# Side chains at the interface of a minibinder and a DUF6984 protein

The target, a DUF6984 domain-containing protein from Gammaproteobacteria: MRKLTPKEAEIINKLVTLAKLKIDTKNLLVRPLNDGGMGSLALGENYDKRMFGKQAAEFIFKDLDDTLISAALNLDLQGNLYELDLWKVDFSPTQVLQ

The starting design, a 90-residue minibinder: DEEEAAPVIINFYKNLYHLDRLYVKGKITEEEYEELLELLYEIYEEKFEDAGLDFEEYIAAFDDPEAFLERIGDEIPKARLNRIRFYLGQ

Here is the predicted structure of the unmutated complex.
Amino acid sequence: MRKLTPKEAEIINKLVTLAKLKIDTKNLLVRPLNDGGMGSLALGENYDKRMFGKQAAEFIFKDLDDTLISAALNLDLQGNLYELDLWKVDFSPTQVLQ
Amino acid sequence: DEEEAAPVIINFYKNLYHLDRLYVKGKITEEEYEELLELLYEIYEEKFEDAGLDFEEYIAAFDDPEAFLERIGDEIPKARLNRIRFYLGQ
């Protein structure tokens, strides 16, 4: 596991604000998910033993190639950060996170 | 790397969910939605085949999502089943 990159932190902090959550992400540990290179992240420890609860926020922005990306913040059943869910509309890898 | 079954299944429903949401939000036209849906099906037909899964069975999930979730409940980790349930609108 690792800390967020600056771009990942920008996206997640915007989502946290949109969700009206008061969570400090400075020391949040994350792990890349197997999503075909879109950049989705498992958030926090014990991801594999925690269960998806709900989507708390989302927003849409453009990748470097002008293709739309949807970013969503998911929480587990306990209301803790669970996933950054990134999706690019043409199903290709994201470029902006490099 | 070889495609594992669980990621293939989860990502298929993730992509469908988000594509539908993008269309409902008016961010793409009906023509764009139909083209992207066809592309998604072409991509995932191959991925399901490579993972040894019957793609037609997973498309049919939308016909009766509760029955589908019950049928695959022992094949998918319980922690991931709720995510698929969310993508199916359950």

The site spans several target strands and their neighboring loops. Binder helix 1 lies across target Asp85 and Trp87 and reaches Glu58, helix 2 meets target Val89 and Phe91, and helix 5 sits by target Tyr47, Phe52 and Glu83.

Nothing here is measured in a lab: both the structures and the effect of each change are computed predictions. Each mutant is made from the best design so far, called the working design, and compared with it.

## Around target Asp85 and Phe91

Problem: What consequence is Y87R, in binder helix 5, predicted to have for binding?

Solution: Essentially none, so the change is not kept. Binder Tyr87 hydrogen-bonds to target Asp85, and arginine forms a salt bridge there instead. Either polar partner seems to serve this carboxylate.

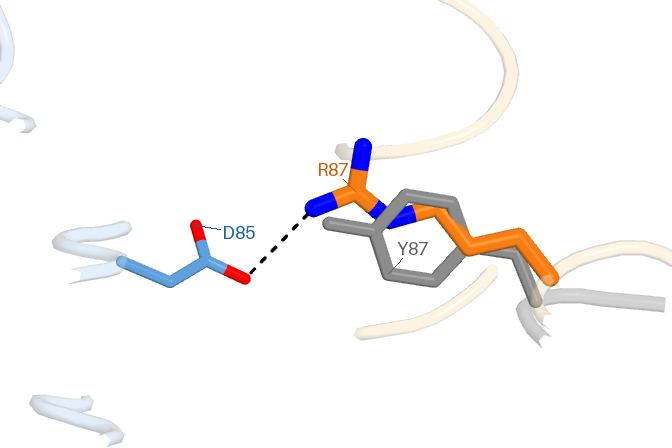
Y87R beside target Asp85, with the old side chain in gray, the new one in orange and target residues in blue. Only one of the repeated predictions is pictured each time, with dashes for its possible hydrogen bonds; the text follows the consensus of the predictions, so the two can differ.

Problem: Is the target expected to be bound less tightly after K14F, in helix 1?

Solution: Yes, less tightly, and Lys14 stays. The lysine forms salt bridges with target Asp35 and Asp85, hydrogen-bonds to Ser40 and the Leu86 backbone, and rests against Trp87. Phenylalanine only lies against Asp85 and Trp87, probably leaving an acidic pocket without its positive partner.

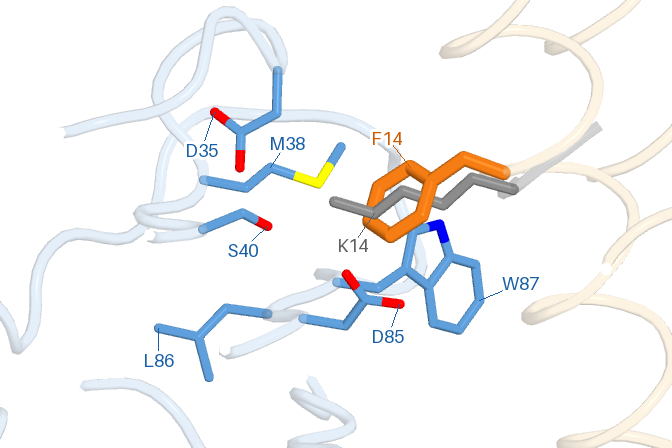
K14F among target Asp35, Ser40, Asp85, Leu86 and Trp87.

Problem: Going by the prediction, is L39K, in helix 2, worth keeping?

Solution: Yes, modelled binding improves, and Lys39 enters the working design. Like leucine, lysine lies against target Phe91, but it also hydrogen-bonds to the Asp90 backbone. A long carbon chain with a positive tip plausibly suits an aromatic ring next to an acidic residue.

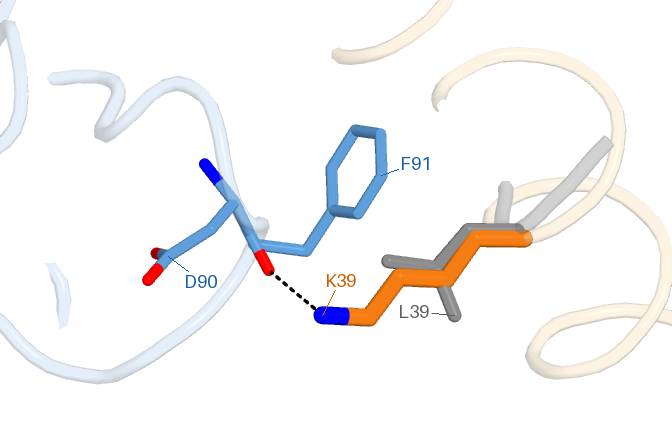
L39K beside target Asp90 and Phe91.

## The flanks at target Glu83 and Glu58

Problem: What does R83Y, in helix 5, do to predicted binding?

Solution: It weakens it, so Arg83 remains. The arginine hydrogen-bonds to target Tyr47 and forms a salt bridge with Glu83. Tyrosine hydrogen-bonds to both and adds packing against target Phe52 and Tyr82, but it carries no charge. Binder Lys14 also loses target Asp35 and Ser40. The lost polar links appear to outweigh the extra packing.

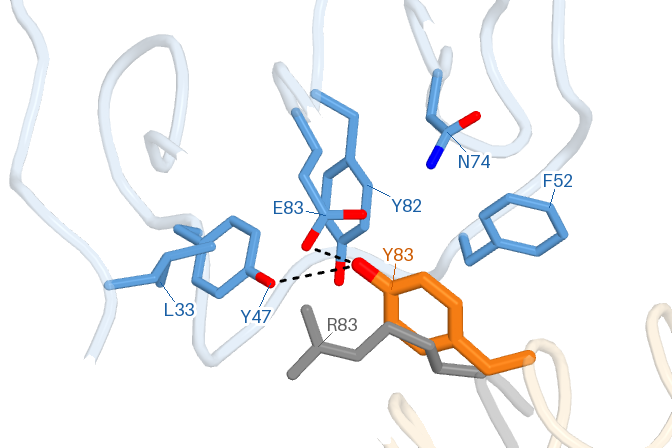
R83Y among target Tyr47, Phe52, Tyr82 and Glu83.

Problem: Will the modelled hold on the target loosen after K25N, in helix 1?

Solution: Yes, it loosens, and the change is dropped. Binder Lys25 forms a salt bridge with target Glu58, whereas asparagine makes no lasting contact, probably because it is short and neutral. Binder Leu22 also slips away from target Leu68.

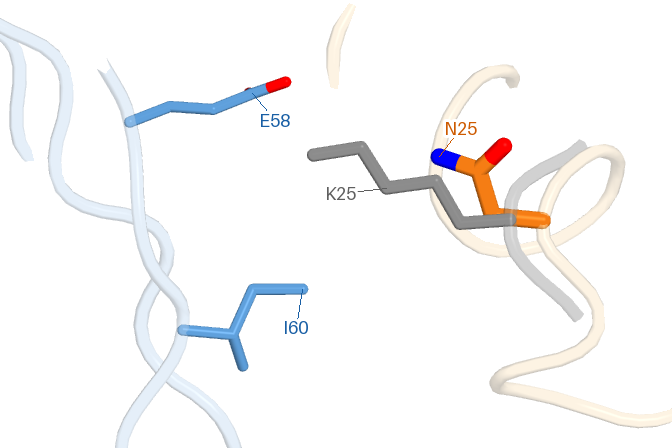
K25N near target Glu58 and Ile60.

## Along the strand bearing target Asp85 and Trp87

Problem: If K14P in helix 1 and Y87L in helix 5 were adopted together, would the prediction support keeping them?

Solution: No, computed binding declines sharply, and both are discarded. The mutant has no reliable placement on the target, so its contacts cannot be read. Neither new side chain can replace the old polar links to target Asp85, and proline tends to disrupt helices. Both are plausible causes, but their shares are unknown.

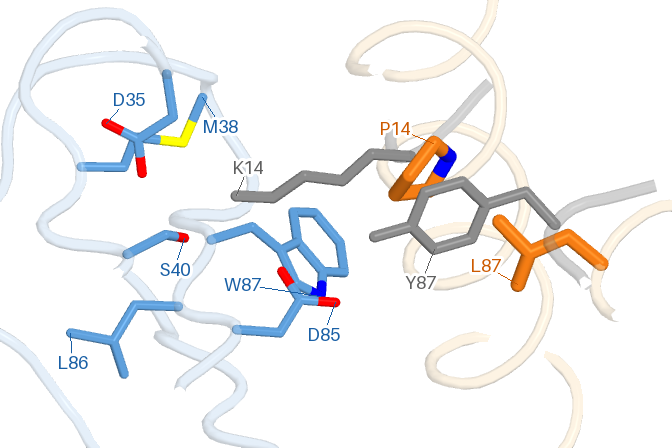
K14P and Y87L, with target Asp35, Ser40, Asp85 and Trp87.

Problem: What consequence is expected from N15Q, in helix 1?

Solution: Predicted binding becomes weaker, so Asn15 stays. The asparagine hydrogen-bonds to target Trp87 and touches Phe91. Glutamine, one carbon longer, touches both rings but loses the hydrogen bond, while binder Pro7 and Asn11 let go of target Asn34. The fit seems to depend on a short side chain.

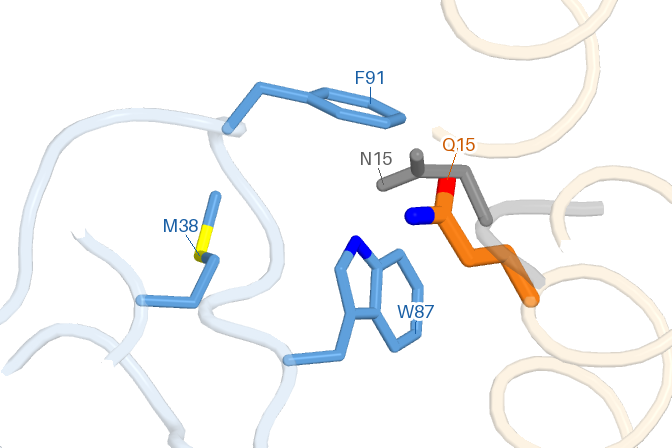
N15Q beside target Trp87 and Phe91.

Problem: Is the target predicted to be held less tightly after H18Q, in helix 1?

Solution: Yes, less tightly, and His18 is retained. Both side chains hydrogen-bond to target Asp85 and lie against Trp87, so the local contacts do not explain the result. The cost may lie farther along the helix, where binder Pro7 and Asn11 lose target Asn34 and Lys14 loses target Asp35.

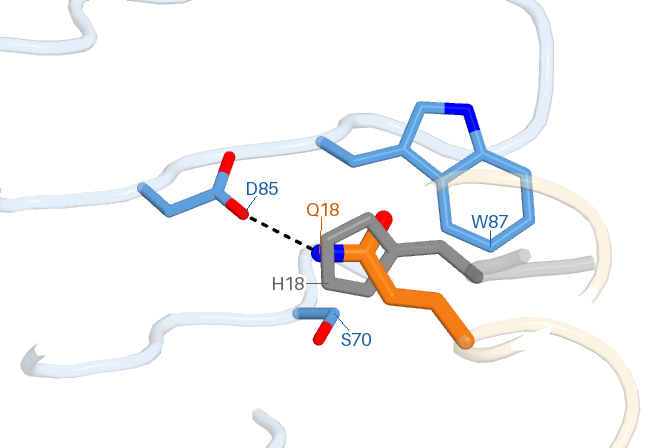
H18Q near target Ser70, Asp85 and Trp87.

Problem: Would N15W with R21H, both in helix 1, be worth keeping for predicted binding?

Solution: No, it declines, and neither is kept. Tryptophan spreads over target Met38, Leu86, Trp87 and Phe91 but gives up the hydrogen bond to Trp87. Histidine trades the salt bridge between binder Arg21 and target Glu58 for a hydrogen bond and packing. The binder shifts, losing links to target Asn34 and Asp35. Crowding at position 15 would fit the N15Q result, though R21H may contribute too.

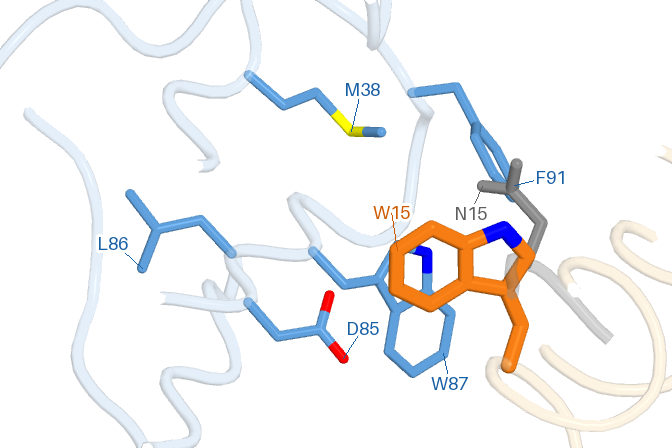
N15W among target Met38, Leu86, Trp87 and Phe91.

## The target backbone at Phe52 and Leu86

Problem: How does N82L, in helix 5, affect computed binding?

Solution: Binding is predicted to weaken, so Asn82 stays. The asparagine touches target Met51 and hydrogen-bonds to the Phe52 backbone. Leucine keeps only the Met51 contact. Its side chain cannot hydrogen-bond, which likely accounts for the loss.

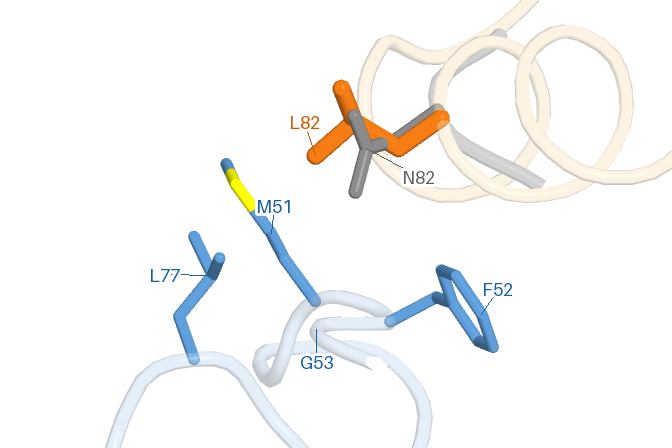
N82L beside target Met51 and Phe52.

Problem: Will the target be bound less tightly in the model after K14R, in helix 1?

Solution: No, more tightly by prediction, and Arg14 joins the working design. Arginine keeps the salt bridges to target Asp35 and Asp85 and the hydrogen bond to the Leu86 backbone, though here it lacks lysine's contacts with Ser40 and Trp87. Elsewhere, binder His18 gains packing against target Asp85, and binder Arg83 against target Phe52. Arginine's broad charged tip may span the acidic pocket better, but the contacts do not settle this.

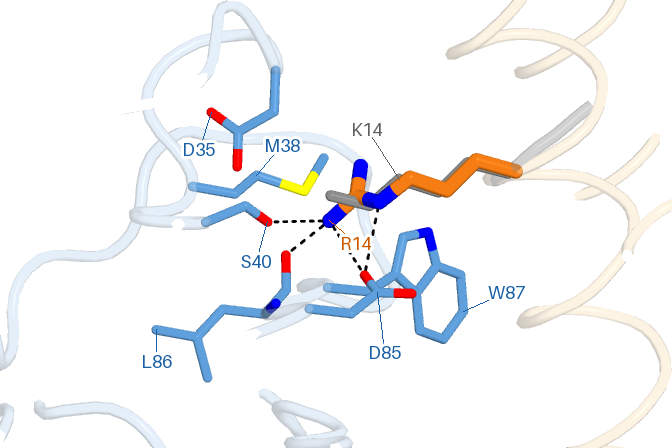
K14R among target Asp35, Ser40, Asp85, Leu86 and Trp87.

## The nonpolar patch and the Phe91 loop

Problem: Do P7V and L22F, made together in helix 1, earn a place in the design?

Solution: Yes, predicted binding improves, and both are carried forward. Valine touches target Asn34, as proline does. Phenylalanine keeps leucine's contacts with target Ile60, Trp87 and Val89 and also reaches Leu68 and Ser70. The ring may fill this mostly nonpolar patch better, and removing proline may steady the helix. Neither change is tested alone, so neither can claim the gain.

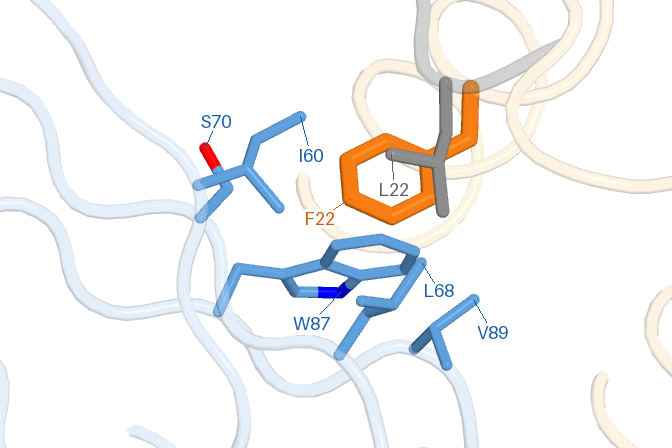
L22F among target Ile60, Leu68, Ser70, Trp87 and Val89.

Problem: What follows for predicted binding from K39R, in helix 2?

Solution: It is about unchanged, and Lys39 stays. Arginine still lies against target Phe91 but lacks the hydrogen bond to the Asp90 backbone. That bond therefore looks dispensable, and the earlier gain over leucine may owe more to the positive charge both residues share.

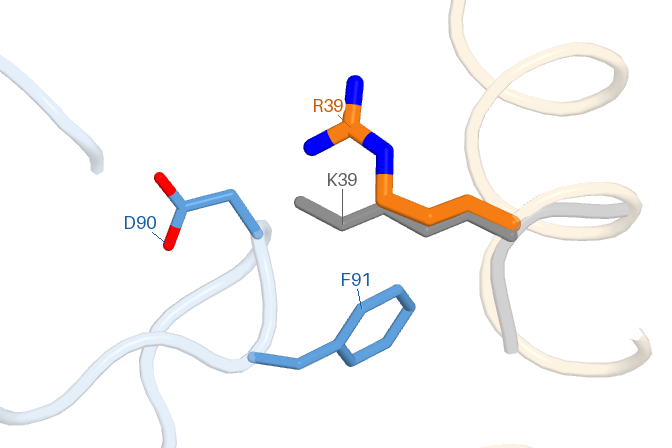
K39R beside target Asp90 and Phe91.

Problem: Is a looser hold on the target expected after L36M, in helix 2?

Solution: No, the predicted hold is about equally tight, so Leu36 remains. Leucine touches target Val89, Asp90 and Phe91, and methionine keeps the latter two. This spot seems to accept either nonpolar shape.

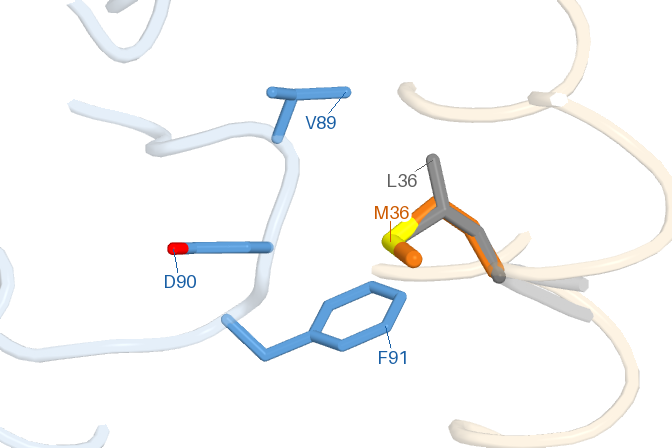
L36M near target Val89, Asp90 and Phe91.

Problem: Would K25R in helix 1, together with L40Q in helix 2, be worth adopting?

Solution: No, modelled binding declines, and both are dropped. Arginine preserves the salt bridge to target Glu58, and glutamine still touches target Phe91. However, binder Lys39 loses target Asp90 and Phe91, and binder Leu36 loses Asp90. This suggests that a polar residue at position 40 unsettles helix 2 against the loop, although the two changes are not separated.

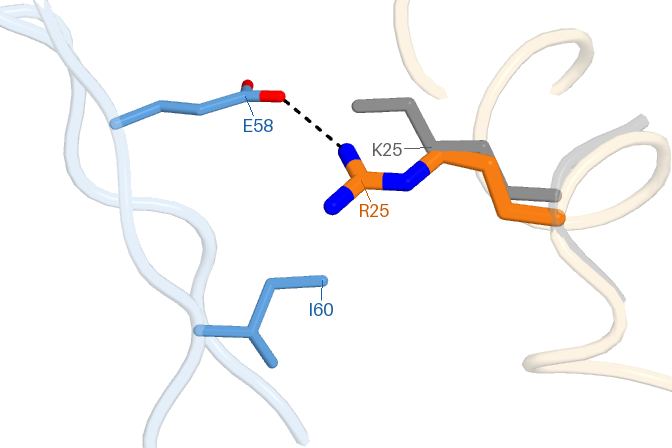
K25R near target Glu58 and Ile60.

## Beside target Phe52

Problem: What consequence is F86H, in helix 5, predicted to have for binding?

Solution: Computed binding becomes stronger, and His86 enters the working design. Both rings rest against target Phe52, so the contacts leave the gain unexplained. A smaller, more polar ring may simply sit more comfortably here.

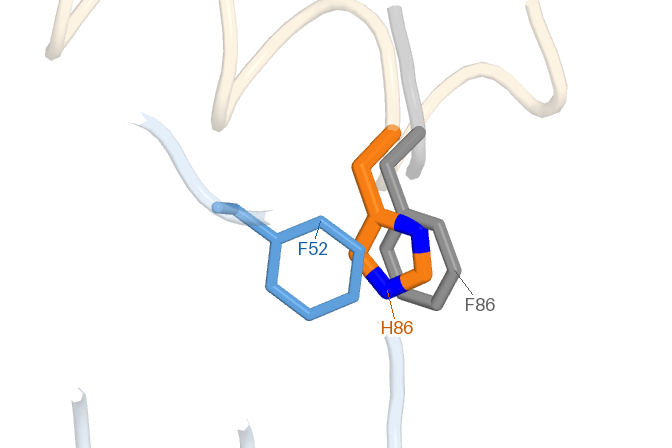
F86H beside target Phe52.

## The whole interface

The best design overall carries P7V, K14R, L22F, L39K and F86H. Its interface is confidently modelled, and it is predicted to bind far better than the starting design.

Its sequence: DEEEAAVVIINFYRNLYHLDRFYVKGKITEEEYEELLEKLYEIYEEKFEDAGLDFEEYIAAFDDPEAFLERIGDEIPKARLNRIRHYLGQ

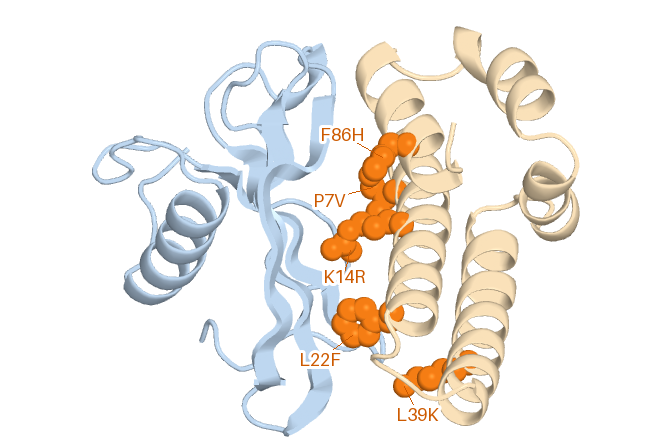
The final complex, with the target in pale blue, the binder in pale orange and side chains that differ from the start as orange spheres.

## What this target wants from a binder

The predictions favor positive side chains facing the target's acidic residues: arginine at binder position 14 by Asp35 and Asp85, Arg83 at Glu83, Lys25 alongside Arg21 at Glu58, and lysine or arginine at position 39 by Asp90.

They also favor particular polar fits, with binder Asn15 and His18 around target Trp87 and binder Asn82 at the target's Phe52 backbone. Nonpolar packing comes from binder Leu19 and Phe22 around target Trp87, and from binder Leu40 and leucine or methionine at position 36 by target Phe91. Phe22 is supported only in combination with Val7. At binder position 86, histidine is preferred to phenylalanine.

The changes to avoid, by these predictions, are removing the charge at binder positions 14, 25 or 83, enlarging Asn15, swapping His18 for glutamine and making Asn82 nonpolar. Proline at position 14 and glutamine at position 40 are suspect, though each appears only in a pair. Extra packing is not enough to recommend a change, especially when it costs a salt bridge or a hydrogen bond.